# Designing a nanobody against polyhydroxyalkanoic acid synthase

The target is polyhydroxyalkanoic acid synthase from Hyphomicrobiales.

Target sequence, possibly a single domain: MDKPIVVTVPHKLGAEAAKARVSKGIERLRTDLDKLARTEVHWTGNTADLQVSALGHTVNAQLDVQNDLLRIEVRVLGLLSGLLNKLSDSLISNVKGSLRLEHSPPKS

Starting nanobody, numbered sequentially rather than by an antibody scheme: QLQLVESGGGLVQAGGSMRLSCAASGSISGYAMGWHRQAPGKQRELVAAIVDDDTYYDDSVKGRFTISRDNTKNTVYLQMNSLKVEDTAVYYCARYDSKSAEWPYWGQGTQVTVSS

Modelled complex:
């Protein structure tokens, strides 16, 4: 539970364009989880720190947006079974999916 | 203004079962509801929650506890099976607020005591 989940996503957008897409992905995450979670984001340059809080539990993520790579690192701070998976999966899916520029997003 | 009243607690032997009920004075439909517990000398912890049809459980109770609700009766239930001495606690019902990510509404609690 205290071991981070790391996902790396290659892209050809450059960091500025990828950051804009990731920001939109974070907005979609917020909407998808509106009933369950509160999402907070803080950007420092091309690194975003996300905190997703639901039911008294927290998932923290760091997004490192590089010129040809997005690195998603997710850390969990709770033990509520199933919730952590749902929050982590929603975060990764929305952020990873936001980078599909030259191909239609597979999740429409 | 929302009132939550727990009932069903008491003394039970280890290995036994118990069902807690939480009656709400207002609608619980569309809200996440949860059961928390606080053992002596420990922090209050969420043990089960229900959001629409989705249920979430602390690992220490998964497979033994079942949360459910009846929106027509504004009531939430916690079925507790295979009880252990470690489950001894005051159990509280609460209603969640997703905008604040907090639990602003609490019941007064019901004592559950599991004897060996």

Every structure and effect described here comes from computational prediction, not measurement.

## The binder loops around target Leu55

Q: Binder Ala32, in CDR1, only grazes target Leu55. What does Ala32→His do?

A: The mutant ranks far worse than the start, which remains the working design. No reliable binding pose emerges, perhaps because a ring needs more room than this position offers.

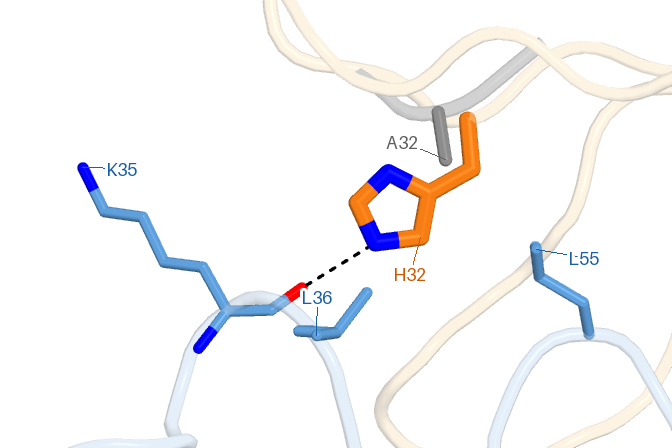
Ala32→His beside target Lys35, Leu36 and Leu55, with the old side chain gray, the new one orange and target residues blue. These views use one predicted model apiece and draw its polar contacts as dashes; the text goes by what most predictions agree on, which may be fewer bonds.

Q: In CDR3, Ser98 hydrogen-bonds to the backbone of target Asp34 and rests against target Lys35, while binder Trp103 lies on target Leu55. How does Ser98→Pro + Trp103→Tyr fare?

A: The pair is predicted to be severely damaging, and the complex becomes uncertain. Proline lacks serine's hydroxyl and tyrosine offers less surface than tryptophan, so either could be responsible.

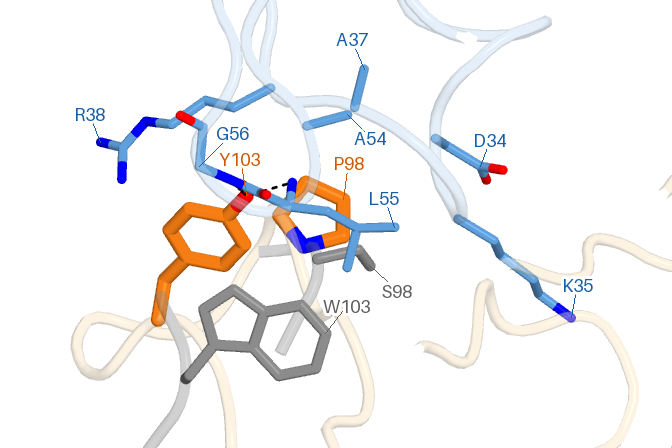
Ser98→Pro + Trp103→Tyr near target Asp34, Lys35 and Leu55.

Q: Binder Tyr56 packs against target Leu55 and Leu83, and binder Ala32 brushes that same Leu55. What follows from Ala32→Leu + Tyr56→His?

A: This mutant ranks much worse and cannot be placed reliably. Leucine may crowd position 32, or the more polar histidine may suit the target's leucines poorly.

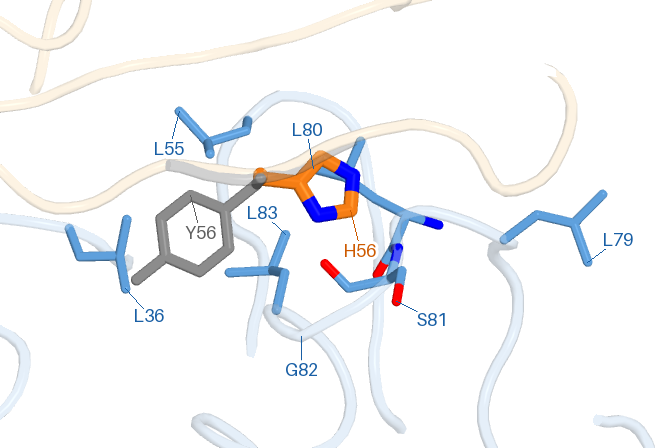
Tyr56→His, laid onto the working design's pose, near target Leu55 and Leu83.

Q: Binder Tyr96 hydrogen-bonds to the target backbone at Leu36 and Leu55 and covers target Ala54 and Leu55. What about Tyr96→Val?

A: The replacement is predicted to be highly damaging. No convincing pose remains, probably because valine has neither the ring's reach nor a side-chain hydrogen-bonding group.

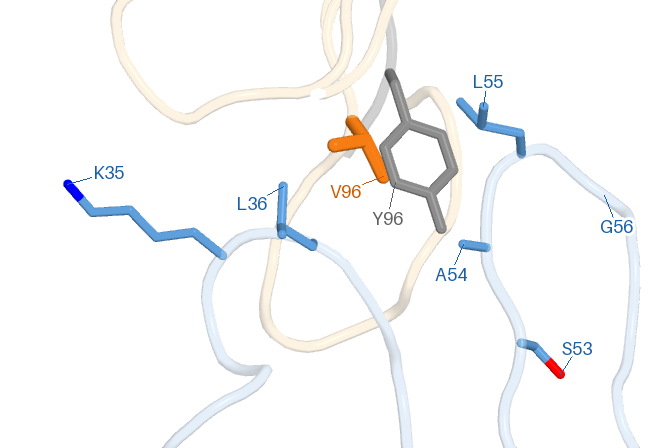
Tyr96→Val with target Leu36, Ala54 and Leu55.

## CDR2 and the center of the interface

Q: Binder Val51 lightly touches target Leu36 and Leu55, and binder Tyr57 just reaches target Leu80. How does Val51→Leu + Tyr57→Phe compare?

A: It ranks better and becomes the working design. Leu51 settles against target Lys35 and Leu36, and Phe57 forms a backbone-to-backbone hydrogen bond with target Ser81. The longer leucine may fill a gap, though neither replacement is tested alone.

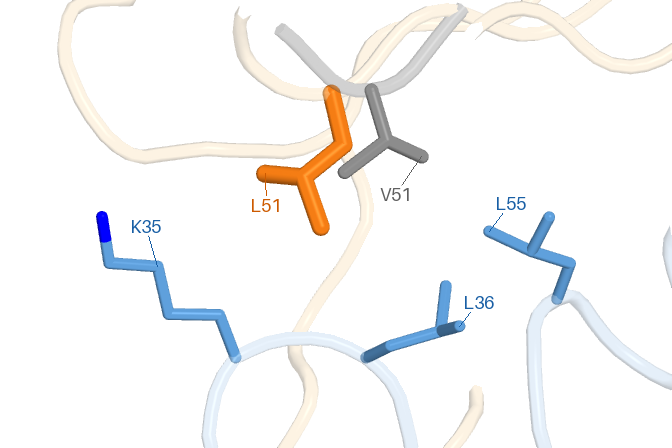
Val51→Leu beside target Lys35, Leu36 and Leu55.

Q: Binder Ala49 now only skims target Leu55, while binder Asp54 forms a salt bridge with target Lys86. What does Ala49→Ile + Asp54→Trp do?

A: The mutant ranks far worse. Ile49 contacts target Leu55, Trp54 contacts target Leu36, and binder Ala101 gains a backbone hydrogen bond with target Gly56. However, binder Tyr56 leaves target Leu55 and Gly82, and binder Lys62 loses its hydrogen bond to target Ser81. The added bulk may shift the binder into a poorer overall fit.

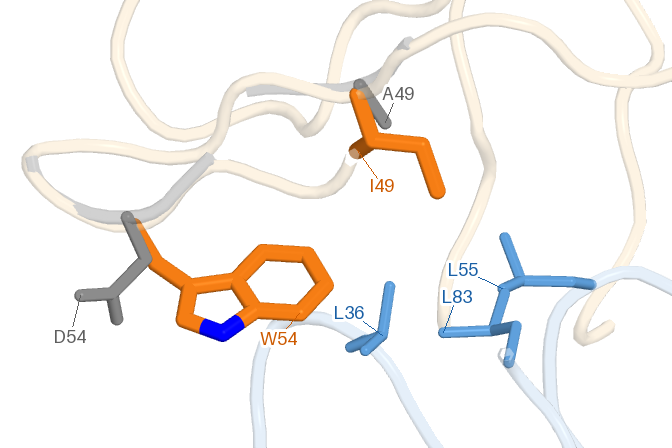
Ala49→Ile + Asp54→Trp near target Leu36, Leu55 and Leu83, with the old binder laid onto the new pose.

Q: Binder Tyr96 sits against target Leu36, Ala54 and Leu55, hydrogen-bonding to both leucines' backbones. How does Tyr96→Trp fare?

A: It is predicted to be advantageous and joins the working design. Trp96 keeps the bond to target Leu36, loses the one to Leu55, and spreads over target Ala54, Leu55 and Gly56. Binder Ser98 and Ala101 gain packing with target Ala37 and Arg38, respectively, while binder Leu46 leaves target Leu80 and binder Tyr56 leaves target Leu55 and Gly82. Together with the valine result, this suggests that a broad ring with a hydrogen-bond donor suits this patch of accessible backbone.

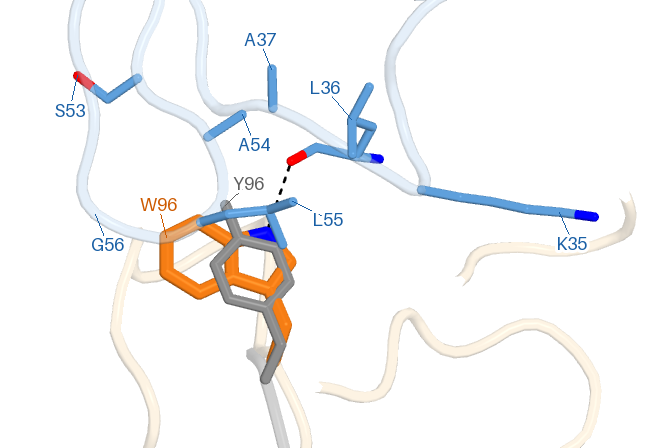
Tyr96→Trp with target Leu36, Ala54, Leu55 and Gly56.

Q: Binder Tyr56 now lies against target Leu83 and Lys86, hydrogen-bonding to the lysine, and binder Ala32 still grazes target Leu55. What about Ala32→Met + Tyr56→His?

A: The pair ranks much worse, with no dependable pose. Every enlargement of Ala32 tried accompanies a large drop, which suggests tight space, although His56 may contribute here.

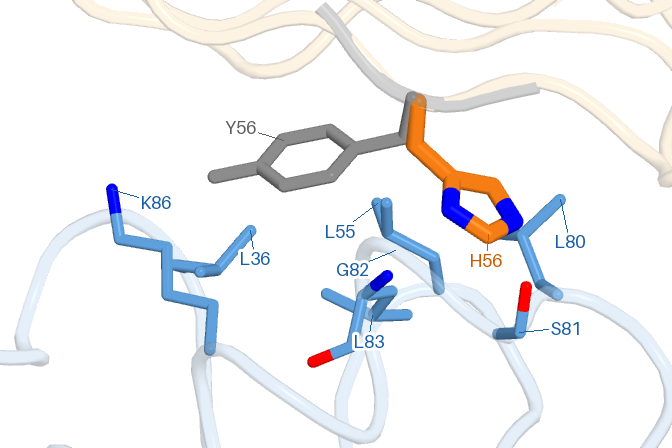
Tyr56→His, laid onto the working design's pose, near target Leu83 and Lys86.

## Around target Asp34 to Arg38, and the neighboring contacts

Q: Binder Lys99 makes only glancing contact with target Arg38. What does Lys99→Val do?

A: It is predicted to be strongly damaging. Valine keeps the same faint contact, so the contacts do not explain the result.

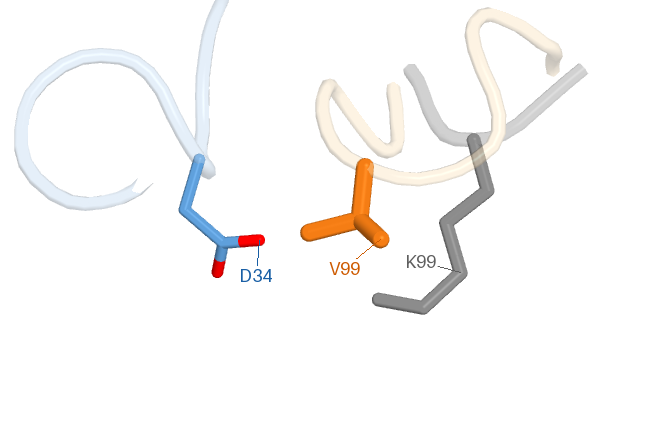
Lys99→Val with target Asp34.

Q: Binder Leu51 rests on target Lys35 and Leu36. Binder Ser98 touches both, plus target Ala37, and hydrogen-bonds to the target's Asp34 backbone. How does Leu51→Phe + Ser98→Gln compare?

A: It ranks far worse, and the binder's placement is uncertain. Both side chains grow against the same stretch of target, so crowding by either is plausible.

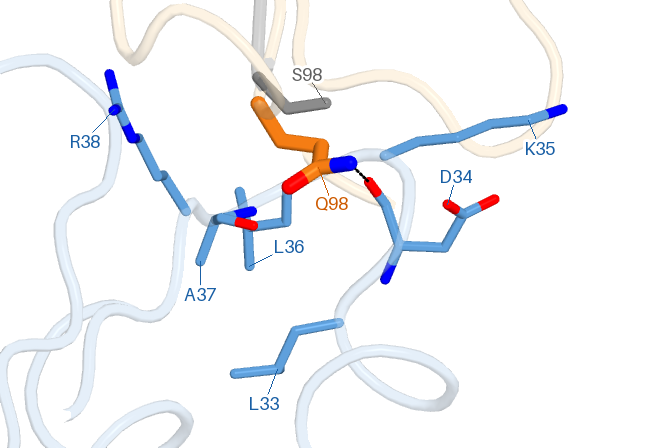
Ser98→Gln beside the target stretch from Leu33 to Arg38.

Q: Starting from those same contacts with target Asp34 through Ala37, what follows from Leu51→Ala + Ser98→Thr?

A: This mutant ranks worse. Ala51 hardly reaches target Leu36, while Thr98 keeps serine's packing but bonds to the backbone of target Lys35 instead. Binder Asp52 loses its salt bridge to that lysine, although binder Leu46 regains target Leu80 and the binder's Ser100 backbone bonds to target Arg38. A looser hold around target Lys35 may outweigh those gains.

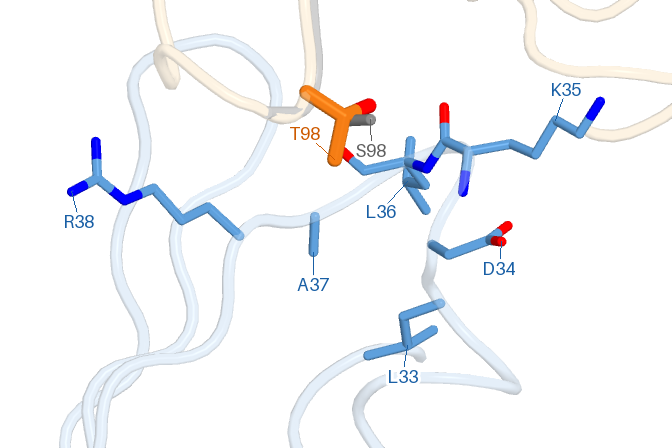
Ser98→Thr beside target Asp34, Lys35, Leu36 and Ala37.

Q: Binder Asp54 pairs its charge with target Lys86. What does Asp54→Ser do?

A: The replacement is predicted to be tolerated, ranking about the same, and the working design keeps Asp54. Serine makes no lasting target contact, but binder Tyr56 regains target Leu55 and Gly82, and binder Lys62 bonds to target Ser81. The salt bridge seems dispensable, so its loss alone probably does not explain the Ala49→Ile + Asp54→Trp result.

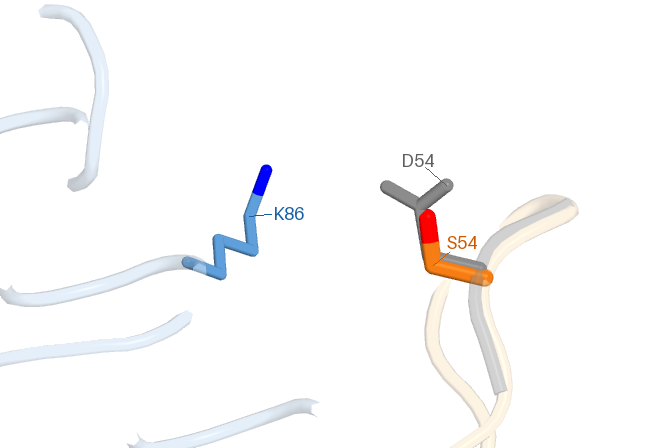
Asp54→Ser with target Lys86.

Q: Binder Gly30 brushes target Lys35, and binder Trp103 leans on target Leu55. How does Gly30→Asp + Trp103→Tyr fare?

A: It ranks much worse and yields no trustworthy pose. Both mutants containing Tyr103 drop sharply, hinting that the larger ring matters, but CDR1 may also need glycine's flexibility.

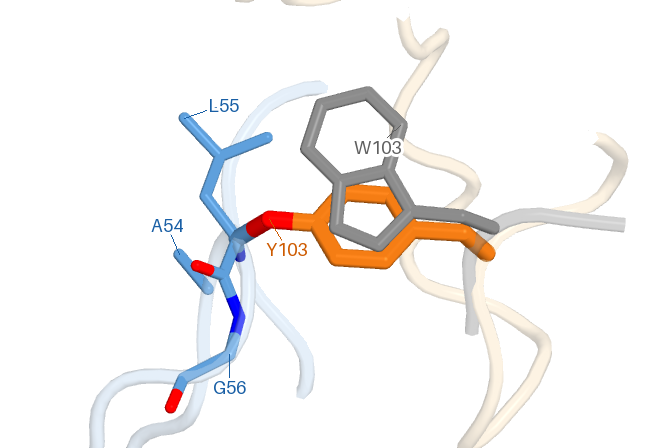
Trp103→Tyr near target Ala54, Leu55 and Gly56.

Q: Binder Ser100 only just meets target Arg38. What about Ser100→Thr?

A: The ranking is essentially unchanged, and Ser100 stays. Threonine touches target Arg38 just as lightly, so its extra methyl group probably adds little.

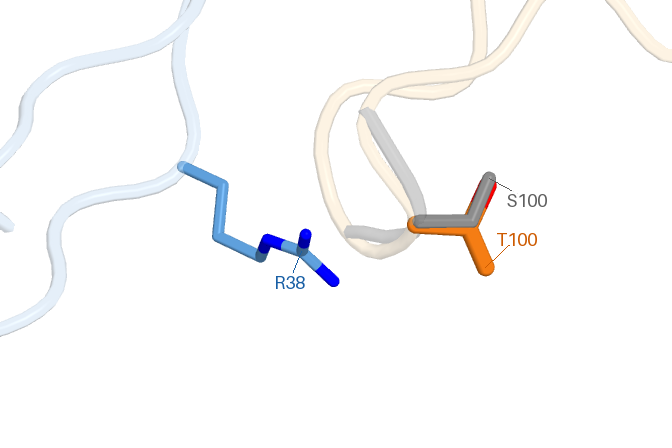
Ser100→Thr with target Arg38.

Q: Binder Ala101 packs against target Arg38. What does Ala101→Gly do?

A: The replacement is predicted to be severely damaging, leaving no well-defined complex. Removing the methyl group may cost packing against the arginine, loosen CDR3, or both.

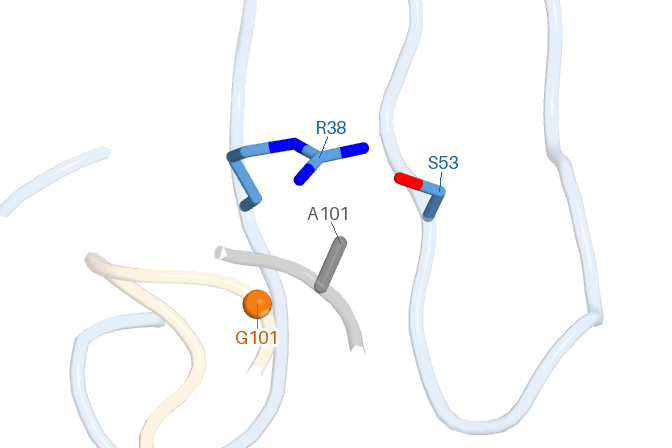
Ala101→Gly near target Arg38 and Ser53.

## Target Leu79, Leu80 and Leu55

Q: Binder Thr55 has no persistent target contact, and binder Asp58 grazes target Leu80. How does Thr55→Pro + Asp58→Met compare?

A: The mutant ranks better, and both replacements enter the working design. Pro55 also lacks steady contact, while Met58 lightly touches target Leu79 and Leu80. Binder Leu46 gains packing with target His57 and Leu80, as does binder Ala49 with target Leu55, and the Asp54 salt bridge to target Lys86 disappears. Methionine may suit the leucines better than a charge does, or proline may steady CDR2; their effects are not separated.

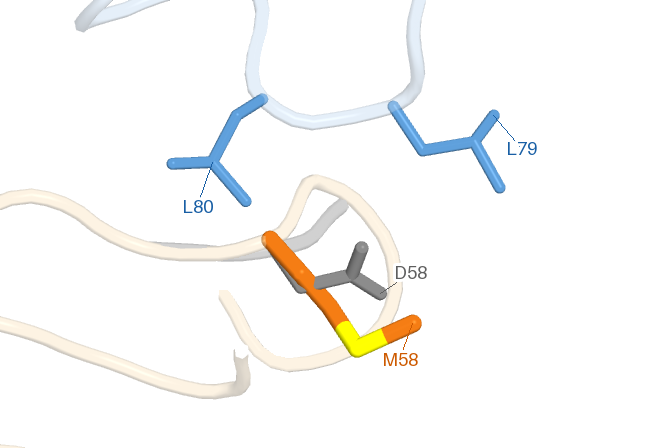
Asp58→Met beside target Leu79 and Leu80.

Q: Binder Met58 skims target Leu79 and Leu80, and binder Trp103 lies on target Leu55. What follows from Met58→Asp + Trp103→Asp?

A: The pair ranks far worse and is not kept. No reliable pose is found. Earlier designs hold a pose with Asp58, so placing a charge where tryptophan covered a leucine is the likelier cause, though it is not isolated.

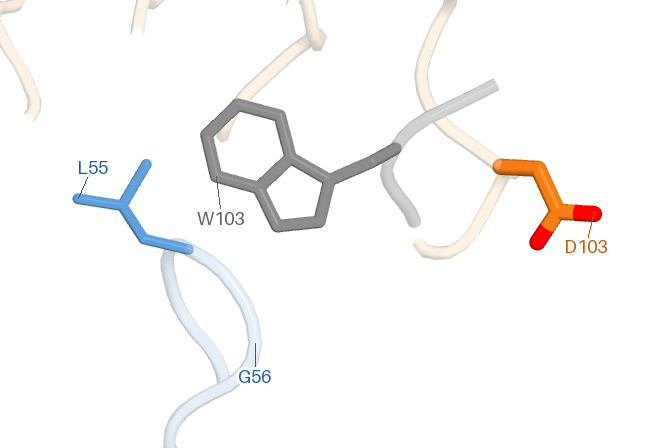
Trp103→Asp, laid onto the working design's pose, near target Leu55 and Gly56.

## The whole interface

The best design carries Val51→Leu + Thr55→Pro + Tyr57→Phe + Asp58→Met + Tyr96→Trp. It ranks far better than the start, and its interface is predicted with confidence.

Final sequence: QLQLVESGGGLVQAGGSMRLSCAASGSISGYAMGWHRQAPGKQRELVAAILDDDPYFMDSVKGRFTISRDNTKNTVYLQMNSLKVEDTAVYYCARWDSKSAEWPYWGQGTQVTVSS

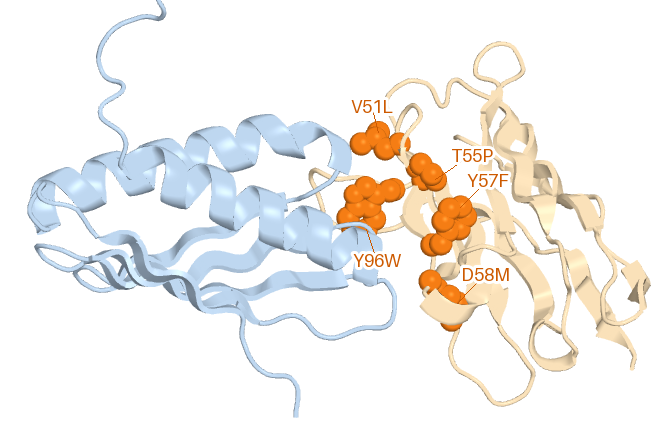
The final complex, with the target pale blue, the binder pale orange and side chains that differ from the start as orange spheres.

The predictions favor nonpolar cover for target Leu55, supplied by binder Leu46, Ala49, Trp96 and Trp103. Position 96 does best with a large aromatic side chain that can hydrogen-bond to the target backbone. Tryptophan also seems preferred at 103, though it is only replaced in pairs.

Along target Asp34 to Arg38, they favor closely fitted binder side chains: a medium aliphatic one at 51, a small hydroxyl-bearing one at 98, and alanine over glycine at 101. Elsewhere, binder Tyr56 lays its ring against target Leu36, Leu83 and Lys86, and framework Asp59 hydrogen-bonds to target Leu79 and Ser81, although that position is never varied. Leu51 with Phe57, and Pro55 with Met58, are favored as pairs.

Binder position 54 tolerates serine and position 100 tolerates threonine. The predictions argue against valine at 96 or 99 and bulk at 32. Less certainly, because the evidence comes from paired replacements, they also discourage a charge at 30 or 103, histidine at 56, and large side chains at 49, 54 or 98.